Nanobody designs against a GyrI-like domain-containing protein

The target is a GyrI-like domain-containing protein from Dyadobacter, possibly a single domain of it: MTTEPKIEFLEAEPYVAIRQKVSMAEIPTVLPPLISEVFIWMGKENIEGNGAPFFRYLSMDEHSNLIVDVGVPTKTKVNGDNRIISRAFPEGDYAVLTFTGDYKNLRQAHISLDEWIIQNGYKDRGVMDDGELVGCRVELYVSDPAAEPEPEKWVTELCILIEKA

The starting nanobody, numbered sequentially along its chain, is: QVQLVESGGGLVQAGGSLRLSCAASGSSLSNYTMGWYRQAPGKQRELVAAIKWGGIINYADSVKGRFTISRDNAKNTVYLQMNSLKPGDTAVYYCNLKRYRLGRSTDYWGQGTQVTVSS

Modelled complex:
Amino acid sequence: MTTEPKIEFLEAEPYVAIRQKVSMAEIPTVLPPLISEVFIWMGKENIEGNGAPFFRYLSMDEHSNLIVDVGVPTKTKVNGDNRIISRAFPEGDYAVLTFTGDYKNLRQAHISLDEWIIQNGYKDRGVMDDGELVGCRVELYVSDPAAEPEPEKWVTELCILIEKA
Amino acid sequence: QVQLVESGGGLVQAGGSLRLSCAASGSSLSNYTMGWYRQAPGKQRELVAAIKWGGIINYADSVKGRFTISRDNAKNTVYLQMNSLKPGDTAVYYCNLKRYRLGRSTDYWGQGTQVTVSS
């Protein structure tokens, strides 16, 4: 089940993350444990989070490998280390949709949001990151799966940085 | 609509214990960061304890080792066990649920329950 998409202007928001290269098939096994690793690091560094964990999809190469930031928003910008990076969600207009259901159905939610973006005269906006043009497509995991055993009740927010086409 | 019902406050001697409860209705607790805040007269509201995504728990330094936050998902209830109470713990204690969205959040607050610790 999805909400009707809308456009919201969001200010830049800092986060810490592990940047991971993965194939589509590896996402369910490789990325979720990284969330715990980020939280453990934040605890050691006494860094307060400012939201639920997320995946930010930055790019996909010619072999269908994805570059993903697995992270947690922070109240203020902080320094990372050799493994935890410090970045920010870019300021700008985002297409936003809330999805309720099992993660296996997130692909269809992304497709629906992409169609809506195009139909309303928008496209994904790229931004520069260390000389690379990358996107900002975010899955924000509002529901904590450890506290909600029924996958059909999981709430996920999708946010895509956009611009006029 | 999220509604919060707090209980368990009262008067207690220094060194004693109290257990606060906050029962939630109208939504599953899995969608929220849950916490307890307190406010003493003339002071700003301060975080006491929170259960964050993934079961990660944070305590204020002043209560570490004495207070324990927990949750019972089946009863949709969050608890604060307060041991070794000190007069400085005297305050109104508020249950808080916070839902995060990218770049913004929504807070829900209980009405508060008074905790008074006498010497």

All structures and binding changes described here come from a computational model, and none has been observed in an experiment.

1. Problem: The starting nanobody is our working design. Its CDR3 residue L102 rests against target L10, F89, V138 and C159, with a backbone hydrogen bond to E157. What follows from swapping L to N at position 102? Solution: Predicted affinity falls sharply, and the model cannot place the nanobody reliably. A polar amide probably suits this hydrophobic patch poorly. L102 stays.

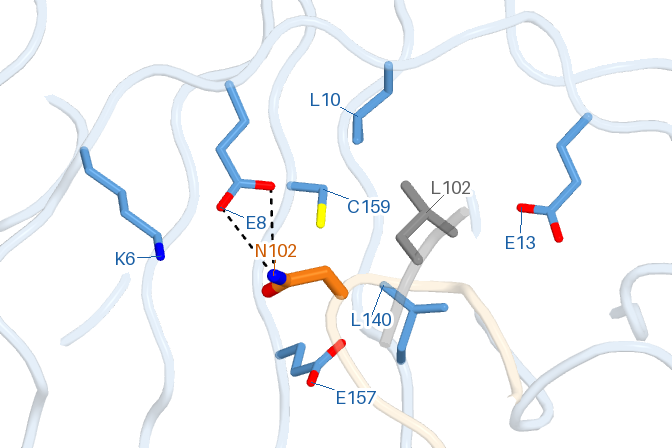
L to N at position 102 near target L10, E157 and C159, with the old side chain gray, the new one orange and target residues blue. In every panel, a dashed line is a polar contact in that particular model; the discussion ignores those that don't recur across predictions.

2. Problem: S28 in CDR1 hydrogen-bonds to target E148, and the backbone of G54 in CDR2 to target D144. What if we swap S to A at position 28 and G to F at position 54? Solution: The design scores far below the working design and has no dependable binding pose. Alanine lacks the hydroxyl, and phenylalanine may crowd the turn, but the two effects cannot be separated. Neither swap is kept.

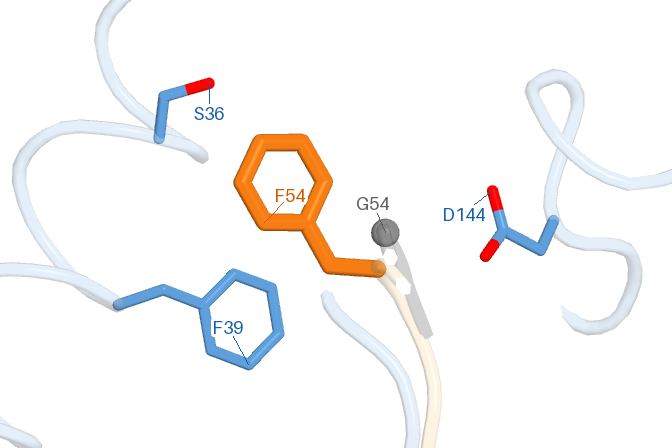
G to F at position 54, with target S36, F39 and D144.

3. Problem: Y100 in CDR3 lies against target loop residues N50 and G51. How does Y to N at position 100 fare? Solution: Predicted affinity rises. N100 touches target A52 and V142 and hydrogen-bonds to the V142 backbone, while nanobody W53 loses contact with target I35. The new bond may account for the gain in this setting. This becomes the working design.

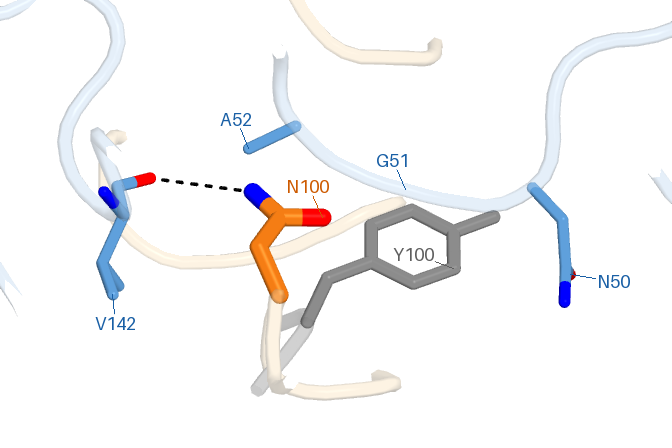
Y to N at position 100, with target N50, G51, A52 and V142.

4. Problem: R99 in CDR3 now only grazes target T98, V142 and V155. What does R to Y at position 99 do? Solution: It is predicted to stabilize the complex. Y99 settles against target V142, and a broad ring plausibly covers that nonpolar side chain better than a flexible, charged arginine. Y99 joins N100 in the working design.

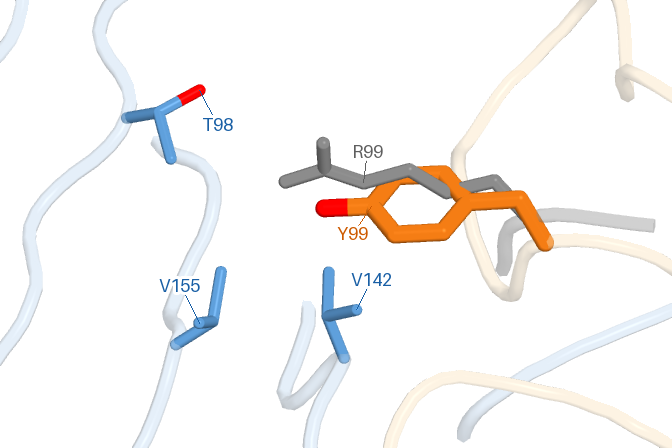
R to Y at position 99, with target T98, V142 and V155.

5. Problem: With Y99 resting on target V142, what comes of Y to D at position 99? Solution: This design is less likely to bind, by the model. D99 finds no lasting partner, probably because a short, charged side chain cannot cover valine. Nearby, nanobody N100 gains a backbone hydrogen bond with target A52, and nanobody R101 shifts from target K6 and E8 toward V142, giving up the E8 salt bridge. Y99 remains.

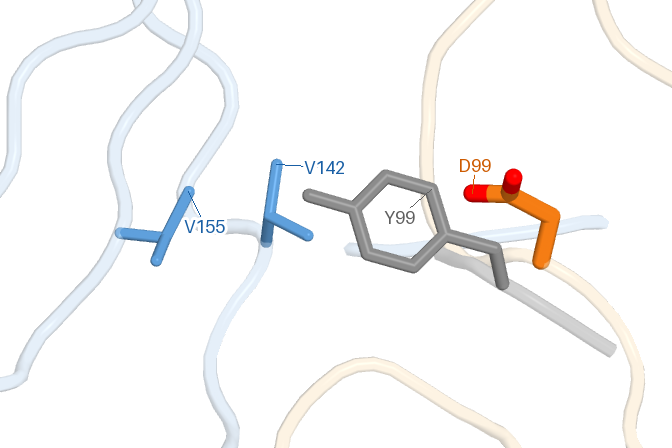
Y to D at position 99, with target V142 and V155.

6. Problem: S30 in CDR1 shares a backbone hydrogen bond with target D144 and touches A147 and E148. L102 contacts target L10, F89 and C159 and bonds to E157. What about S to R at position 30 with L to K at position 102? Solution: Predicted affinity falls steeply. R30 gains a salt bridge to target E148 but loses the D144 bond. K102 leaves the hydrophobic patch and merely brushes target E13, and nanobody R101 loses its bridge to target E8. Given design 1, losing leucine is a likely cause, though R30 may contribute. Both swaps are dropped.

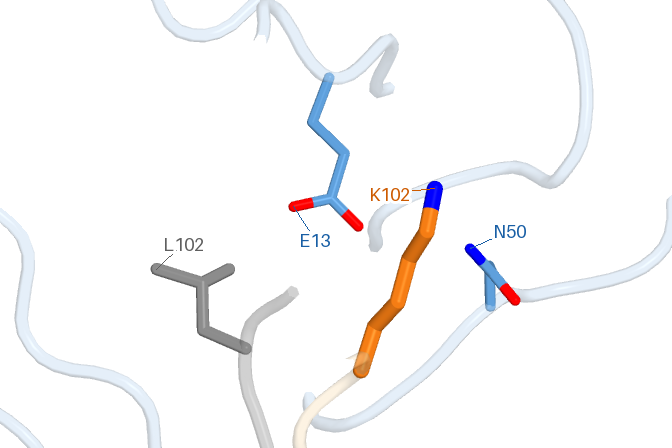
L to K at position 102, the old binder laid onto the new pose, with target E13 and N50.

7. Problem: S30 contacts target D144, A147 and E148, while R101 in CDR3 forms salt bridges with target E8 and E157 near the like-charged K6. Where do S to N at position 30 and R to S at position 101 leave us? Solution: The design scores about level with the working design. N30 touches target A147 and hydrogen-bonds to its backbone, S101 only skims target L140 and E157, and nanobody W53 loses its bond to target S143. Relief from K6 repulsion may offset the lost bridges, or the swaps may offset each other. The working design is unchanged.

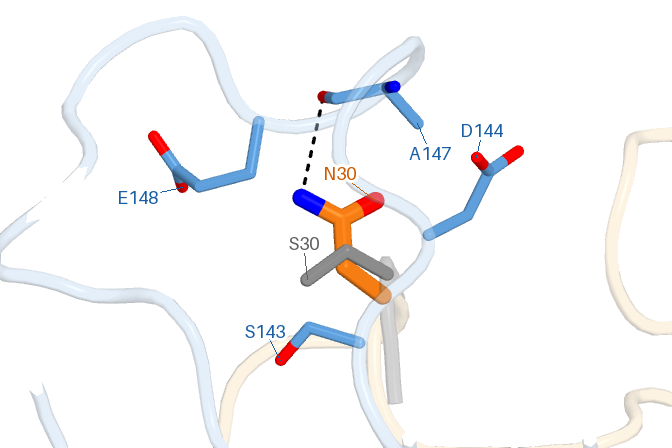
S to N at position 30, with target S143, D144, A147 and E148.

8. Problem: Y99 leans on target V142. What is the effect of Y to V at position 99? Solution: The swap is predicted to destabilize the complex. V99 hardly reaches target V142, which suggests that nonpolar character needs sufficient length here. We keep Y99.

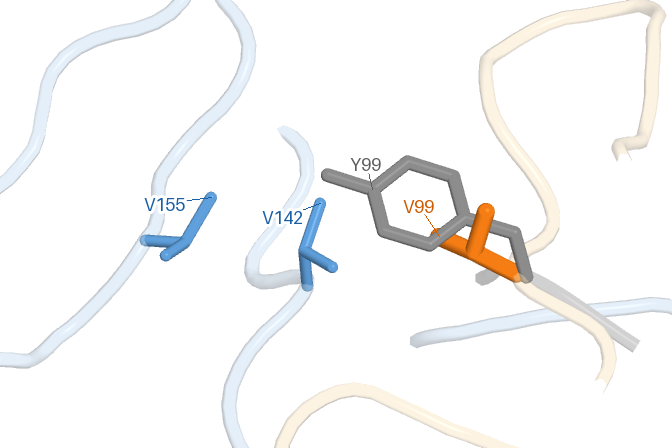
Y to V at position 99, with target V142 and V155.

9. Problem: N58 in CDR2 has no persistent target partner, and N100 touches target V142 and bonds to its backbone. What happens with N to E at position 58 and N to Y at position 100? Solution: The design scores above the working design. E58 also lacks a regular partner, while Y100 returns to target N50 and G51. Nanobody W53 regains target I35, and nanobody K52 loses a salt bridge to target E48. Since the opposite swap at 100 helped in design 3, the preference may depend on Y99, or E58 may act indirectly. The contacts do not settle it. The working design now carries E58, Y99 and Y100.

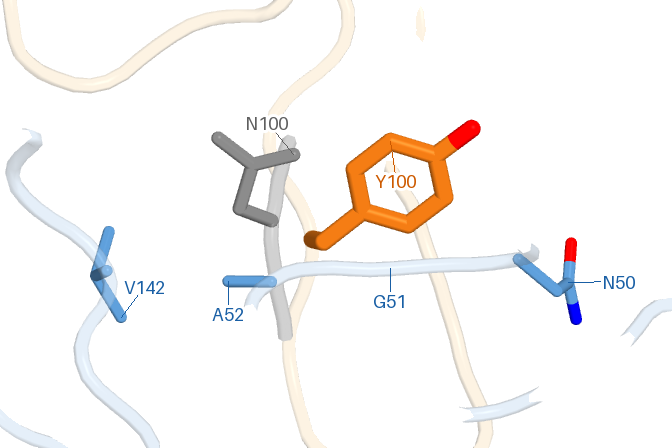
N to Y at position 100, with target N50, G51, A52 and V142.

10. Problem: S30 still bonds to the target D144 backbone and touches A147 and E148. How does the model judge S to Y at position 30? Solution: The design is far less likely to bind, by the model. Y30 keeps the backbone bond but trades target A147 and E148 for S143 and V155. The ring may be too bulky to sit where serine does. S30 is retained.

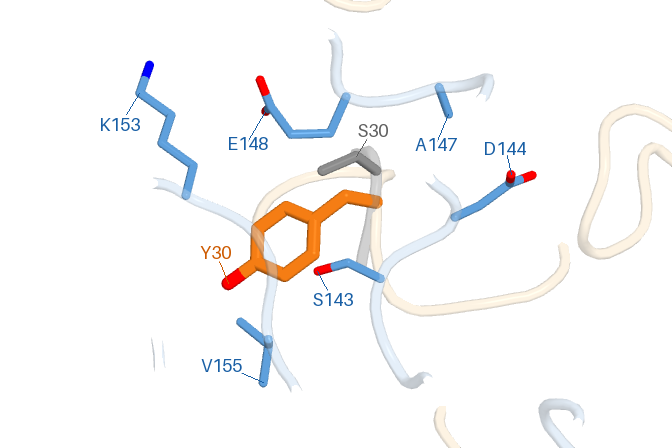
S to Y at position 30, with target S143, D144, A147, E148 and V155.

11. Problem: R104 in CDR3 forms salt bridges with target E8 and E157 and lies against L10. What results from R to W at position 104? Solution: Predicted affinity falls a long way. W104 holds no consistent contact, and nanobody L102 loses its backbone bond to target E157. Arginine probably anchors the loop to the glutamates, which a neutral ring cannot do. R104 stays.

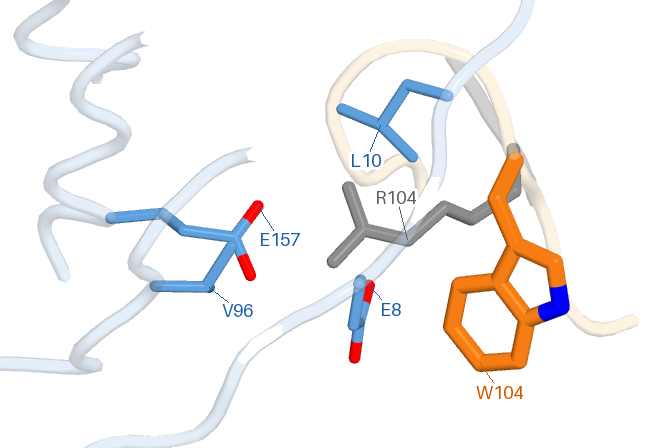
R to W at position 104, with target E8, L10, V96 and E157.

12. Problem: Y99 covers target V142, and the backbone of G103 in CDR3 hydrogen-bonds to target E13. What of Y to L at position 99 with G to R at position 103? Solution: The pair is predicted to destabilize the complex greatly, and the model settles on no trustworthy arrangement. Losing the ring or enlarging the glycine could each be responsible. Neither swap goes forward.

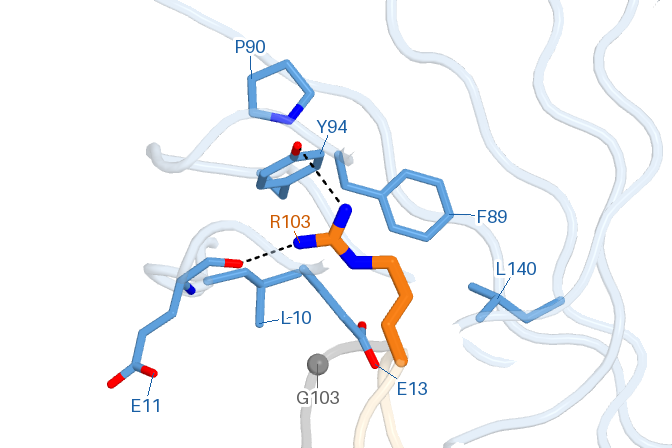
G to R at position 103, with target L10, E11, E13 and F89.

13. Problem: G103 bonds to target E13 through its backbone. What does G to R at position 103 do alone? Solution: It scores far below the working design. R103 keeps that bond, touches target L10 and forms a salt bridge with E11, but nanobody L102 loses its bond to target E157. The loop probably needs glycine's flexibility to seat itself. This swap could suffice to explain design 12, leaving L99 unjudged. G103 remains.

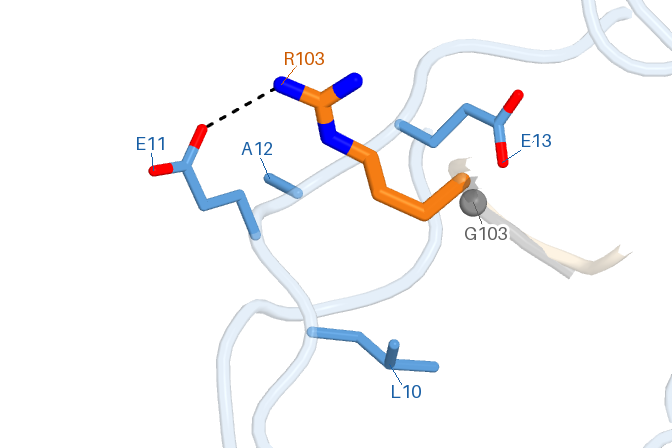
G to R at position 103, with target L10, E11, A12 and E13.

14. Problem: W53 in CDR2 nestles among target I35, F39, A52, P53, S143, D144 and P145, and hydrogen-bonds to the Y141 and S143 backbones. What follows from W to K at position 53? Solution: Predicted affinity falls drastically, with no credible pose. A slender, charged lysine presumably cannot replace a broad ring in this largely nonpolar pocket. We keep W53.

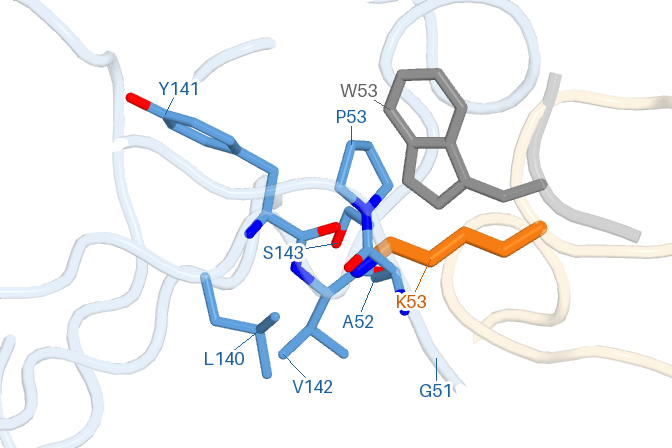
W to K at position 53, the variant laid onto the earlier design's pose, with target A52, P53, Y141 and S143.

15. Problem: N31 in CDR1 hydrogen-bonds to target S143. How does N to Y at position 31 compare? Solution: By the model, the design is much less likely to bind. Y31 touches target S143 and V155 and bonds to the K153 backbone, but the S143 hydrogen bond is gone. A compact polar group seems to fit better here. N31 stays.

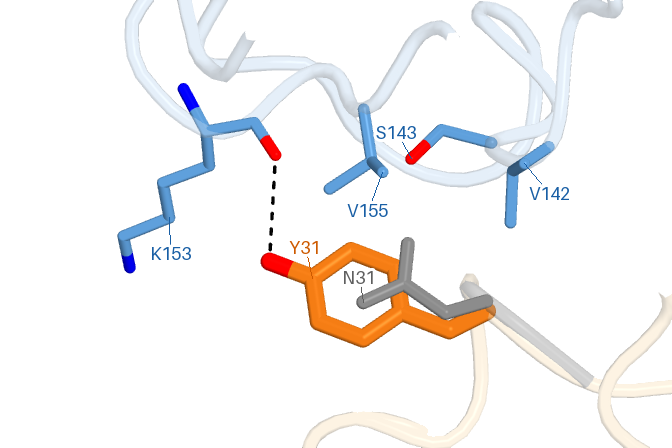
N to Y at position 31, with target V142, S143, K153 and V155.

Design 9 is the best overall. It differs from the start by N to E at position 58 and R to Y at position 99, and scores far above it, with a confidently modelled interface. Its sequence is: QVQLVESGGGLVQAGGSLRLSCAASGSSLSNYTMGWYRQAPGKQRELVAAIKWGGIIEYADSVKGRFTISRDNAKNTVYLQMNSLKPGDTAVYYCNLKYYRLGRSTDYWGQGTQVTVSS

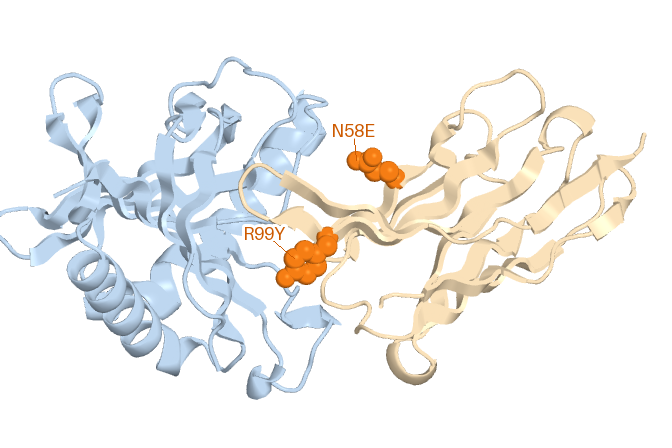
The whole final complex, with the target pale blue, the nanobody pale orange and side chains that differ from the start as orange spheres.

For this target, the predictions favor large nonpolar side chains at the nanobody's main contacts: W53 in the pocket by target F39 and P53, L102 on the patch around target L10, F89 and C159, and Y99 over target V142. They also favor positively charged R104 facing target E8 and E157, glycine at 103, and compact polar residues at 30 and 31 along the target loop from S143 to E148. Positions 100 and 101 appear more adaptable, while the roles of G54 and E58 are never isolated.

The predictions argue against polar or charged replacements at 53 and 102, short side chains at 99, and aromatic rings at 30, 31 and 104. They also argue against arginine at 103, where a new salt bridge comes with the loss of a neighboring backbone hydrogen bond.